The target is a HEPN domain from Gammaproteobacteria.

Target sequence: MKDLLGDDVQQNDEVEAYLAEMDADTLSARARNLSYVMSIAPDAGFAMPHESFLVFTEARDAFVSGLYVATLMLAQAFIEHRLQILMDELGEHSVAKKGISAILKRLLVLRPQHAFILNRVDQMRAFRNPFTHLKPFDHPYTIGQLSLAKRVDPREILFRNARESLSIMYTVAVIEWHR

Starting nanobody, numbered sequentially along the chain: QVQLVESGGGLVQAGDSLRLSCAASGRTLSLGAMAWFRQAPGKEREFVAAIKLNSGSTYYADSVRGRFTISKDNAKNTVNLRMNSLKSEDTAIYYCAALSLLNAFAFFLDYAYSYWGQGTQVTVSS

The predicted pose of the binder on its target:
């Protein structure tokens, strides 16, 4: 142990100092994001499987931390968990196994009163797909093509869509789907 | 970072009342809810009651509604469970638990709780 040389102790202190600077640099943005989360969180409780709880809370914590790609992917994963469980609750076990596109098509038939949120889920799934399944550069939902079409900075598009995906995730969690 | 200490358990007769207390210390500003869970021998741990620390809203399992009251004490970091009309089926180890502010929506899910007391035994003899 080289305490007099300070190699291990000095390097550990440098890592902690670097992290402290990152924390300070990101505090304002993280506080803004946390305030949004608190504003959309319902007062009511809602149940979910343990795996769905972990995905839900990591989607939220990723958003607070400014990890917007992670937010999109994890929010979509939770939404798919909830809707797959719903299909099984409705006795649609075959559809539950066919993936989110089939689930959304079936739910639009079974619950047309919820078409607004279901279409928003599908729109956010399409936005998320290039981050999961690599697309050609000119695919219209890549972040570069969206930035060109909307004349908005790619980072701002990502922030807006992550924020929206989190809002959708909270909405899907609390809807009374059985009515 | 948060320590929870239960007190007030014991042996009582059916029909009696008992008050449990839970004192929270440490970094408590991040807490959103405190709750009581219980576990009888051979059974899974079950939700009993919760209180959201900011709003004061209270929630109860159906098996205890109308008989048990959860409240936040004048100590601000102390939560009490007043248990009236006790029955033999209320016999269990009672655990105090605390839930982070952001996870308050999950107040009835035991796996959502990050902080747990060591438990206090309540025994109701018939």
């Amino acid at each position: 142990m080289k305490d007099l040389l300070g190699d291990d102790v000095q390097q550990n202190d440098e890592v902690e100092a670097y992290l402290a600077e990152m924390d300070a640099d990101t505090l304002s943005a993280r506080a803004r994001n946390l305030s949004y989360v608190m504003s959309i969180a319902p007062d009511a409780g809602f149940a979910m499987p343990h795996e769905s709880f972990l995905v839900f809370t990591e989607a939220r914590d990723a958003f607070v931390s400014g990890l917007y790609v992670a937010t999109l992917m994890l929010a979509q994963a939770f939404i798919e968990h909830r809707l797959q469980i719903l299909m099984d609750e409705l006795g649609e076990h075959s559809v539950a196994k066919k993936g989110i596109s089939a689930i959304l098509k079936r739910l639009l038939v079974l619950r047309p009163q919820h078409a607004f949120i279901l279409n928003r889920v599908d729109q956010m799934r399409a936005f998320r797909n290039p981050f999961t399944h690599l697309k050609p550069f000119d695919h219209p939902y890549t972040i570069g093509q969206l930035s060109l079409a909307k004349r908005v900075d790619p980072r701002e598009i990502l922030f807006r869509n992550a924020r929206e995906s989190l809002s959708i995730m909270y909405t899907v969690a609390v809807i009374e789907w059985h009515r | 970072q948060v320590q929870l200490v239960e007190s007030g358990g014991g042996l009582v007769q059916a029909g009696d009342s008992l008050r449990l207390s839970c004192a929270a210390s440490g970094r408590t500003l991040s807490l959103g809810a405190m709750a009581w869970f219980r576990q009888a021998p051979g059974k899974e741990r079950e939700f009993v009651a919760a209180i959201k620390l900011n709003s004061g809203s209270t929630y109860y399992a159906d098996s205890v509604r109308g008989r048990f009251t959860i409240s936040k004490d004048n100590a601000k970091n102390t939560v009490n469970l007043r248990m009236n009309s006790l029955k033999s089926e209320d016999t269990a180890i009672y655990y105090c638990a605390a839930l982070s502010l952001l996870n308050a929506f999950a107040f009835f899910l035991d796996y959502a709780y990050s902080y747990w007391g060591q438990g206090t035994q309540v025994t109701v003899s018939s």

All structures here are modelled, so every effect on binding is a prediction rather than a measurement.

Can you tell me whether mutating the binder's F to L at position 108 and L to Q at 109, both in CDR3, damages the interface?

Result: No, predicted binding holds, and the starting design remains the parent. F108 rests against target G45, F46 and A47, whereas L108 makes no steady contact. Position 109 only grazes the target either way.

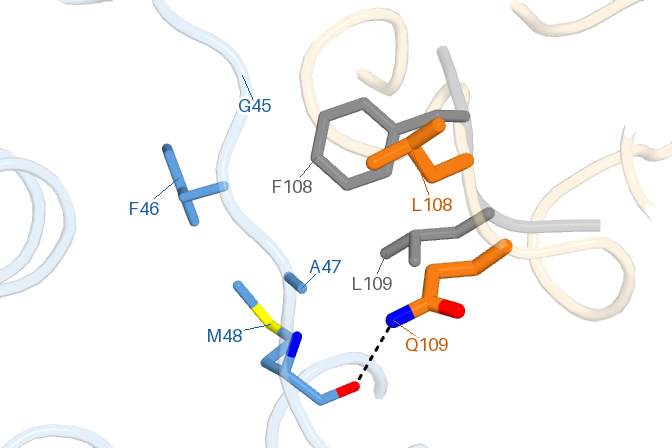
F to L at 108 and L to Q at 109 near target G45 to M48, with old side chains gray, new ones orange and target residues blue. Dashes in these pictures mark polar contacts in a single prediction; the text counts only contacts that most of the models share.

Is F to L at position 108 alone expected to enhance or reduce affinity?

Result: Neither, and the parent stays. Leucine again gives up the ring's contacts with target G45 to A47, which suggests that they contribute little.

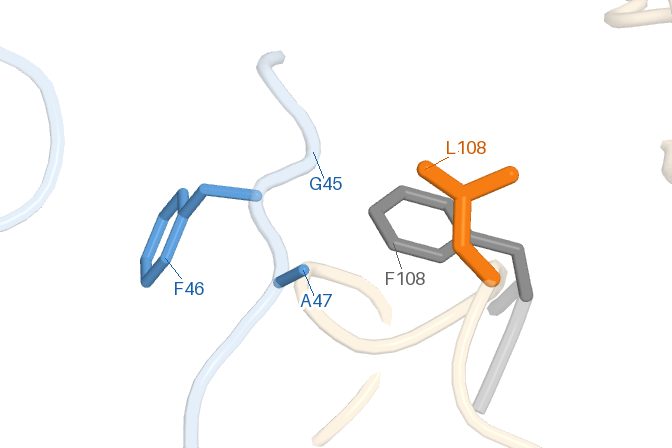
F to L at 108 beside target G45, F46 and A47.

How does F to Y at position 108 change affinity?

Result: It probably leaves it unchanged, so we keep the parent. Tyrosine lies against target F46 and A47 and hydrogen-bonds to their backbone. The exposed loop may have been equally well served by water.

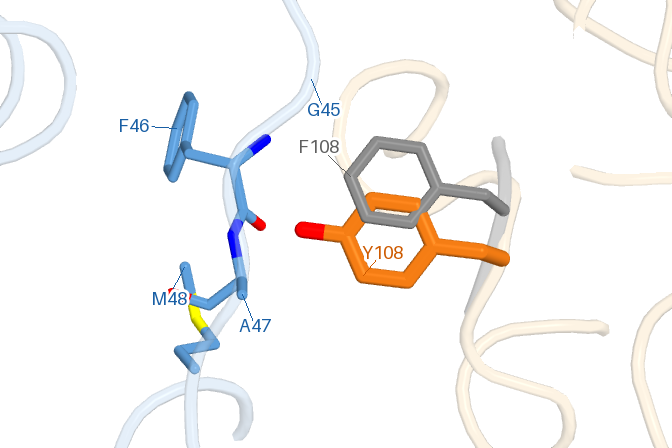
F to Y at 108 beside target G45 to M48.

True or false: L to F at position 102 with Y to W at 111 strengthens binding.

Result: False; predicted binding is far weaker. In the parent's CDR3, L102 touches target L34 and R60, while Y111 meets H50 and F53 and hydrogen-bonds to the M48 backbone. The mutant has no reliable pose. Either larger ring could crowd its site.

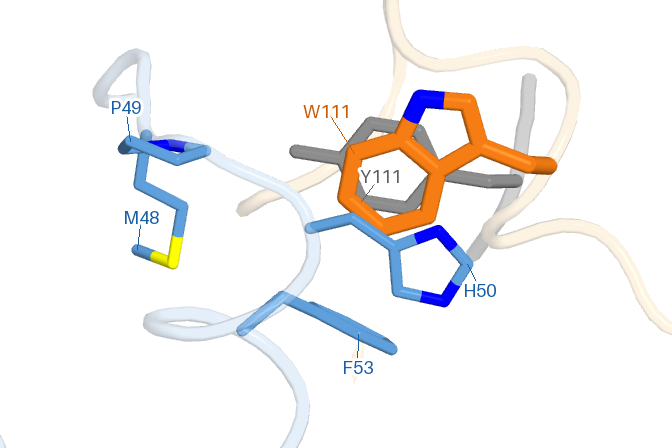
Y to W at 111 near target M48, P49, H50 and F53.

Would N to P at position 103 with F to A at 107 harm the interface?

Result: Yes, binding likely suffers greatly. In the parent, N103 touches target F53 and hydrogen-bonds to R60, and F107 covers G45. These CDR3 mutations remove both a polar amide and a broad ring, but without a dependable pose we cannot divide the blame.

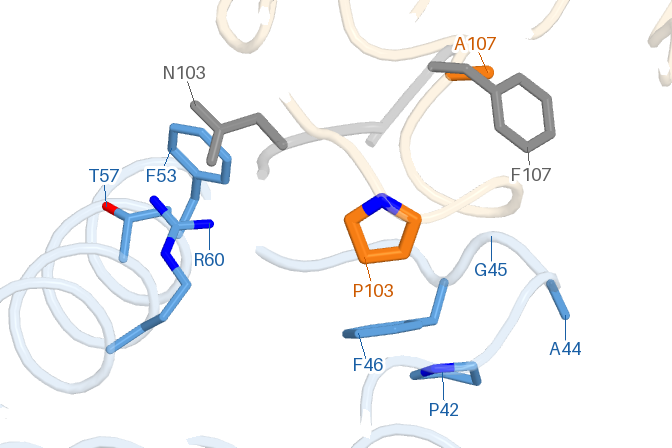
N to P at 103 and F to A at 107, overlaid on the parent's pose near target G45, F53 and R60.

Should we expect A to G at position 106 with F to N at 108 to raise or lower affinity?

Result: We expect it to fall, and no convincing pose emerges. Glycine removes the methyl group that binder A106 sets against target F53 and may loosen CDR3. Position 108 tolerates leucine and tyrosine, but small, polar asparagine could also be costly.

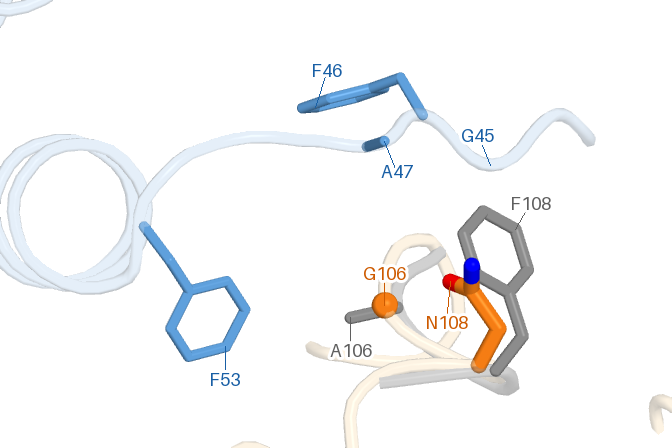
A to G at 106 and F to N at 108 near target G45 to A47 and F53.

What do A to I at position 106 and Y to Q at 111 do to affinity?

Result: They probably lower it sharply. Both parent residues touch target F53, and the mutant cannot be placed with confidence. Isoleucine may be too bulky, or glutamine a poor substitute for an aromatic face.

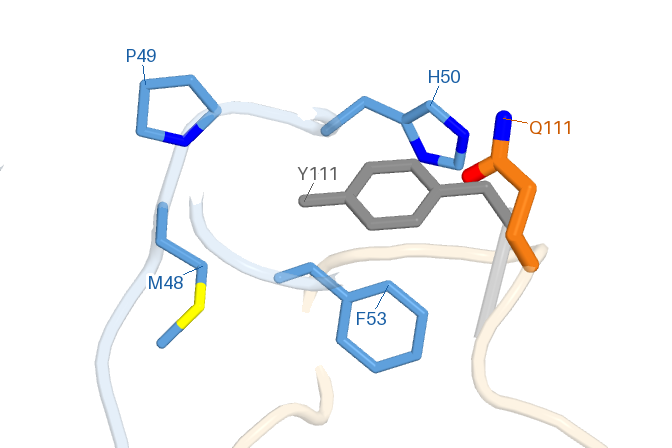
Y to Q at 111 near target M48, P49, H50 and F53.

True or false: A to V at position 112 tightens binding.

Result: False; binding is predicted to be much weaker. A112 of CDR3 also sits against target F53. The valine design has no trustworthy pose, and my inference is that this spot lacks room for a branched side chain.

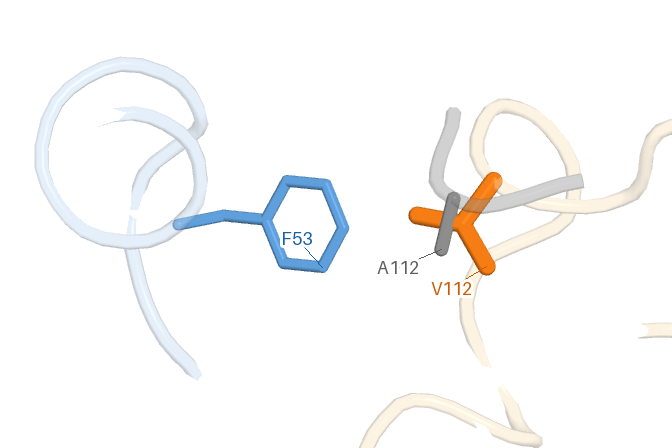
A to V at 112 beside target F53.

Does L to P at position 102 with N to F at 103 damage the interface?

Result: Yes, likely severely, so the starting design is still the parent. Both original residues hydrogen-bond to target R60, L102 through its backbone. Proline constrains that backbone and phenylalanine lacks a polar group, though the uncertain pose leaves the cause open.

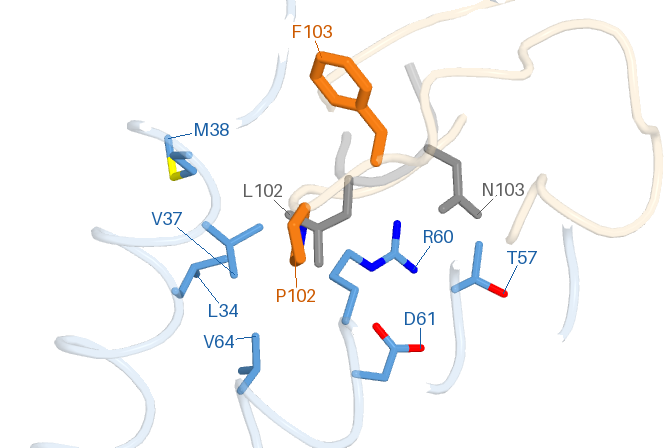
L to P at 102 and N to F at 103 near target L34, M38 and R60.

Is F to M at position 105 with L to Q at 109 expected to be affinity-enhancing or affinity-reducing?

Result: Expected to be strongly enhancing, and this design becomes the parent. F105 of CDR3 contacts target F46, F53 and F56. M105 keeps the backbone hydrogen bond and packing with F46 but reaches A41, P42 and Y170, perhaps because its flexible chain fits where a ring cannot. Q109, replacing a leucine that hardly touches, meets target A47 and hydrogen-bonds to the M48 backbone.

Binder F108 loses target A47, while CDR2 gains hydrogen bonds, from K52 to the target's A44 backbone and from S55 and S57 to D43. Neither mutation is tested alone, so the credit belongs to the pair.

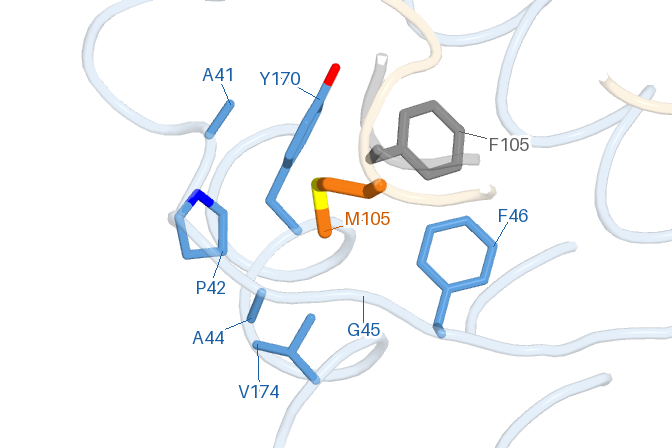
F to M at 105 among target A41, P42, F46 and Y170.

How does L to P at position 102, by itself, affect this parent's affinity?

Result: It probably lowers it, so the parent stays. Proline still touches target L34 and R60 and adds M38, but the backbone hydrogen bond to R60 disappears. So do the bonds from binder K52 to target A44 and binder M105 to target F46. New contacts around target A44 and G45 apparently cannot compensate.

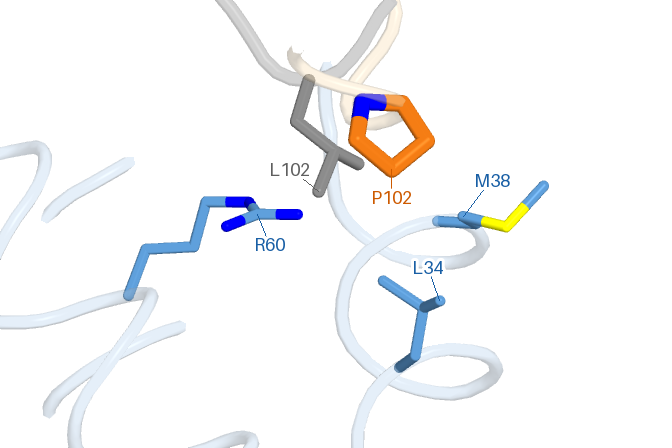
L to P at 102 beside target L34, M38 and R60.

True or false: S to G at position 57 improves binding.

Result: False; predicted binding weakens. This CDR2 serine hydrogen-bonds to target D43, whereas glycine has no hydroxyl to offer the carboxylate and makes no lasting contact. Binder F108 also slips off target G45.

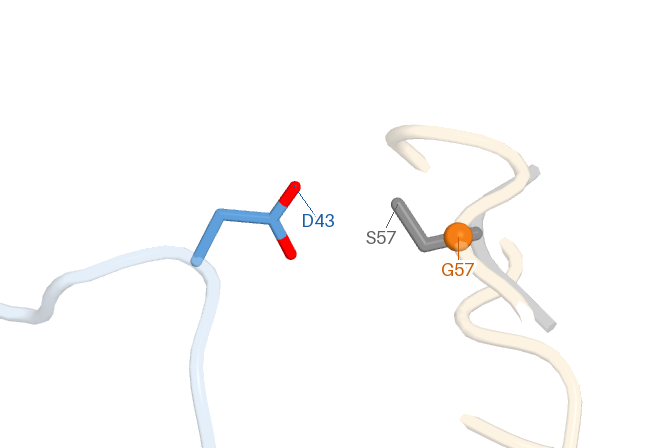
S to G at 57 beside target D43.

Can you tell me whether Y to W at position 59 hurts the interface?

Result: No, it likely benefits binding, and this design is the new parent. Either CDR2 ring only brushes target D43 and A44, so direct contacts don't explain the gain. The effect may be indirect: binder K52 adds a hydrogen bond to the target's P42 backbone, and binder F107 now touches A44.

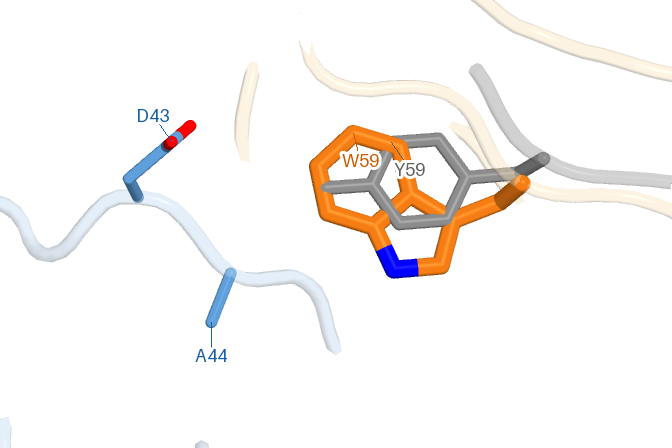
Y to W at 59 near target D43 and A44.

Is N to P at position 103 alone expected to enhance or reduce affinity?

Result: Expected to reduce it greatly, so we keep the parent. The residue leaves target F53 and R60 for V37, M38 and A41. Binder L102 loses its hydrogen bond to R60 too, and K52 its bond to target A44. Binder A106 gains backbone bonds to target A44 and F46, yet losing the hold on R60 seems to matter more.

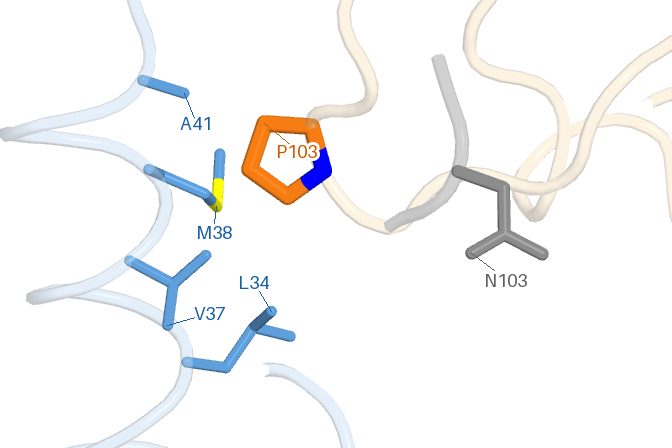
N to P at 103 near target V37, M38 and A41, with the parent overlaid on the new pose.

How do Q to L at position 109 and Y to W at 111 change affinity?

Result: They probably lower it, and the parent stays. Leucine touches target A47 as glutamine does. Tryptophan keeps the contacts with target P49, H50 and F53 but loses tyrosine's hydrogen bond to the M48 backbone. That is a plausible cause, although the two mutations are not separated.

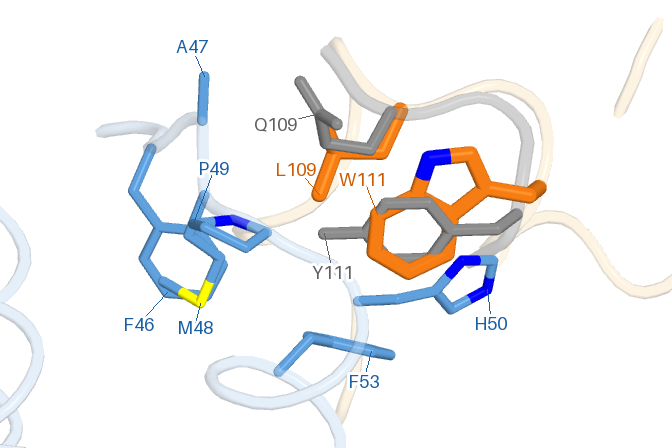
Q to L at 109 and Y to W at 111 near target A47 to H50 and F53.

The best design carries Y to W at 59, F to M at 105 and L to Q at 109. It is predicted to bind far better than the start, with moderate confidence in its modelled interface.

Final sequence: QVQLVESGGGLVQAGDSLRLSCAASGRTLSLGAMAWFRQAPGKEREFVAAIKLNSGSTWYADSVRGRFTISKDNAKNTVNLRMNSLKSEDTAIYYCAALSLLNAMAFFQDYAYSYWGQGTQVTVSS

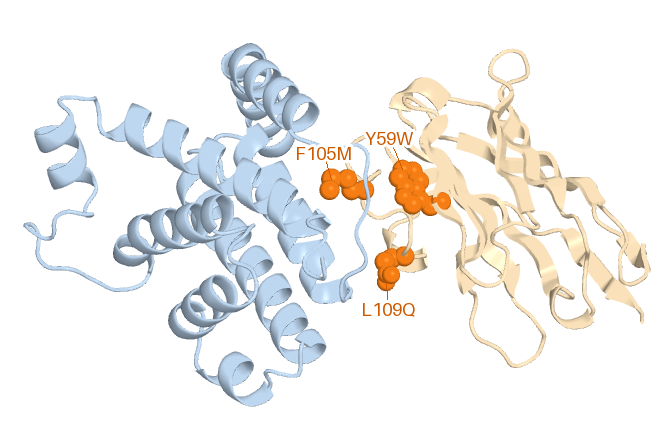
The final complex, with the target pale blue, the binder pale orange and the mutated side chains as orange spheres.

So what does this target want from a binder? The predictions favor hydrogen-bond donors in CDR2 around target D43: K52, which also forms a salt bridge, and serines at 55 and 57, with tryptophan nearby at 59. In CDR3 they favor L102 and N103 holding target R60, and flexible M105, paired with Q109, reaching toward target P42 and Y170. Around target F53 they favor small alanines at 106 and 112 and tyrosine at 111, though the evidence for 106 and 111 comes from paired mutations. Position 108 is more forgiving, accepting F, L or Y in the starting design. The changes to avoid are proline at 102 or 103, glycine at 57 and valine at 112.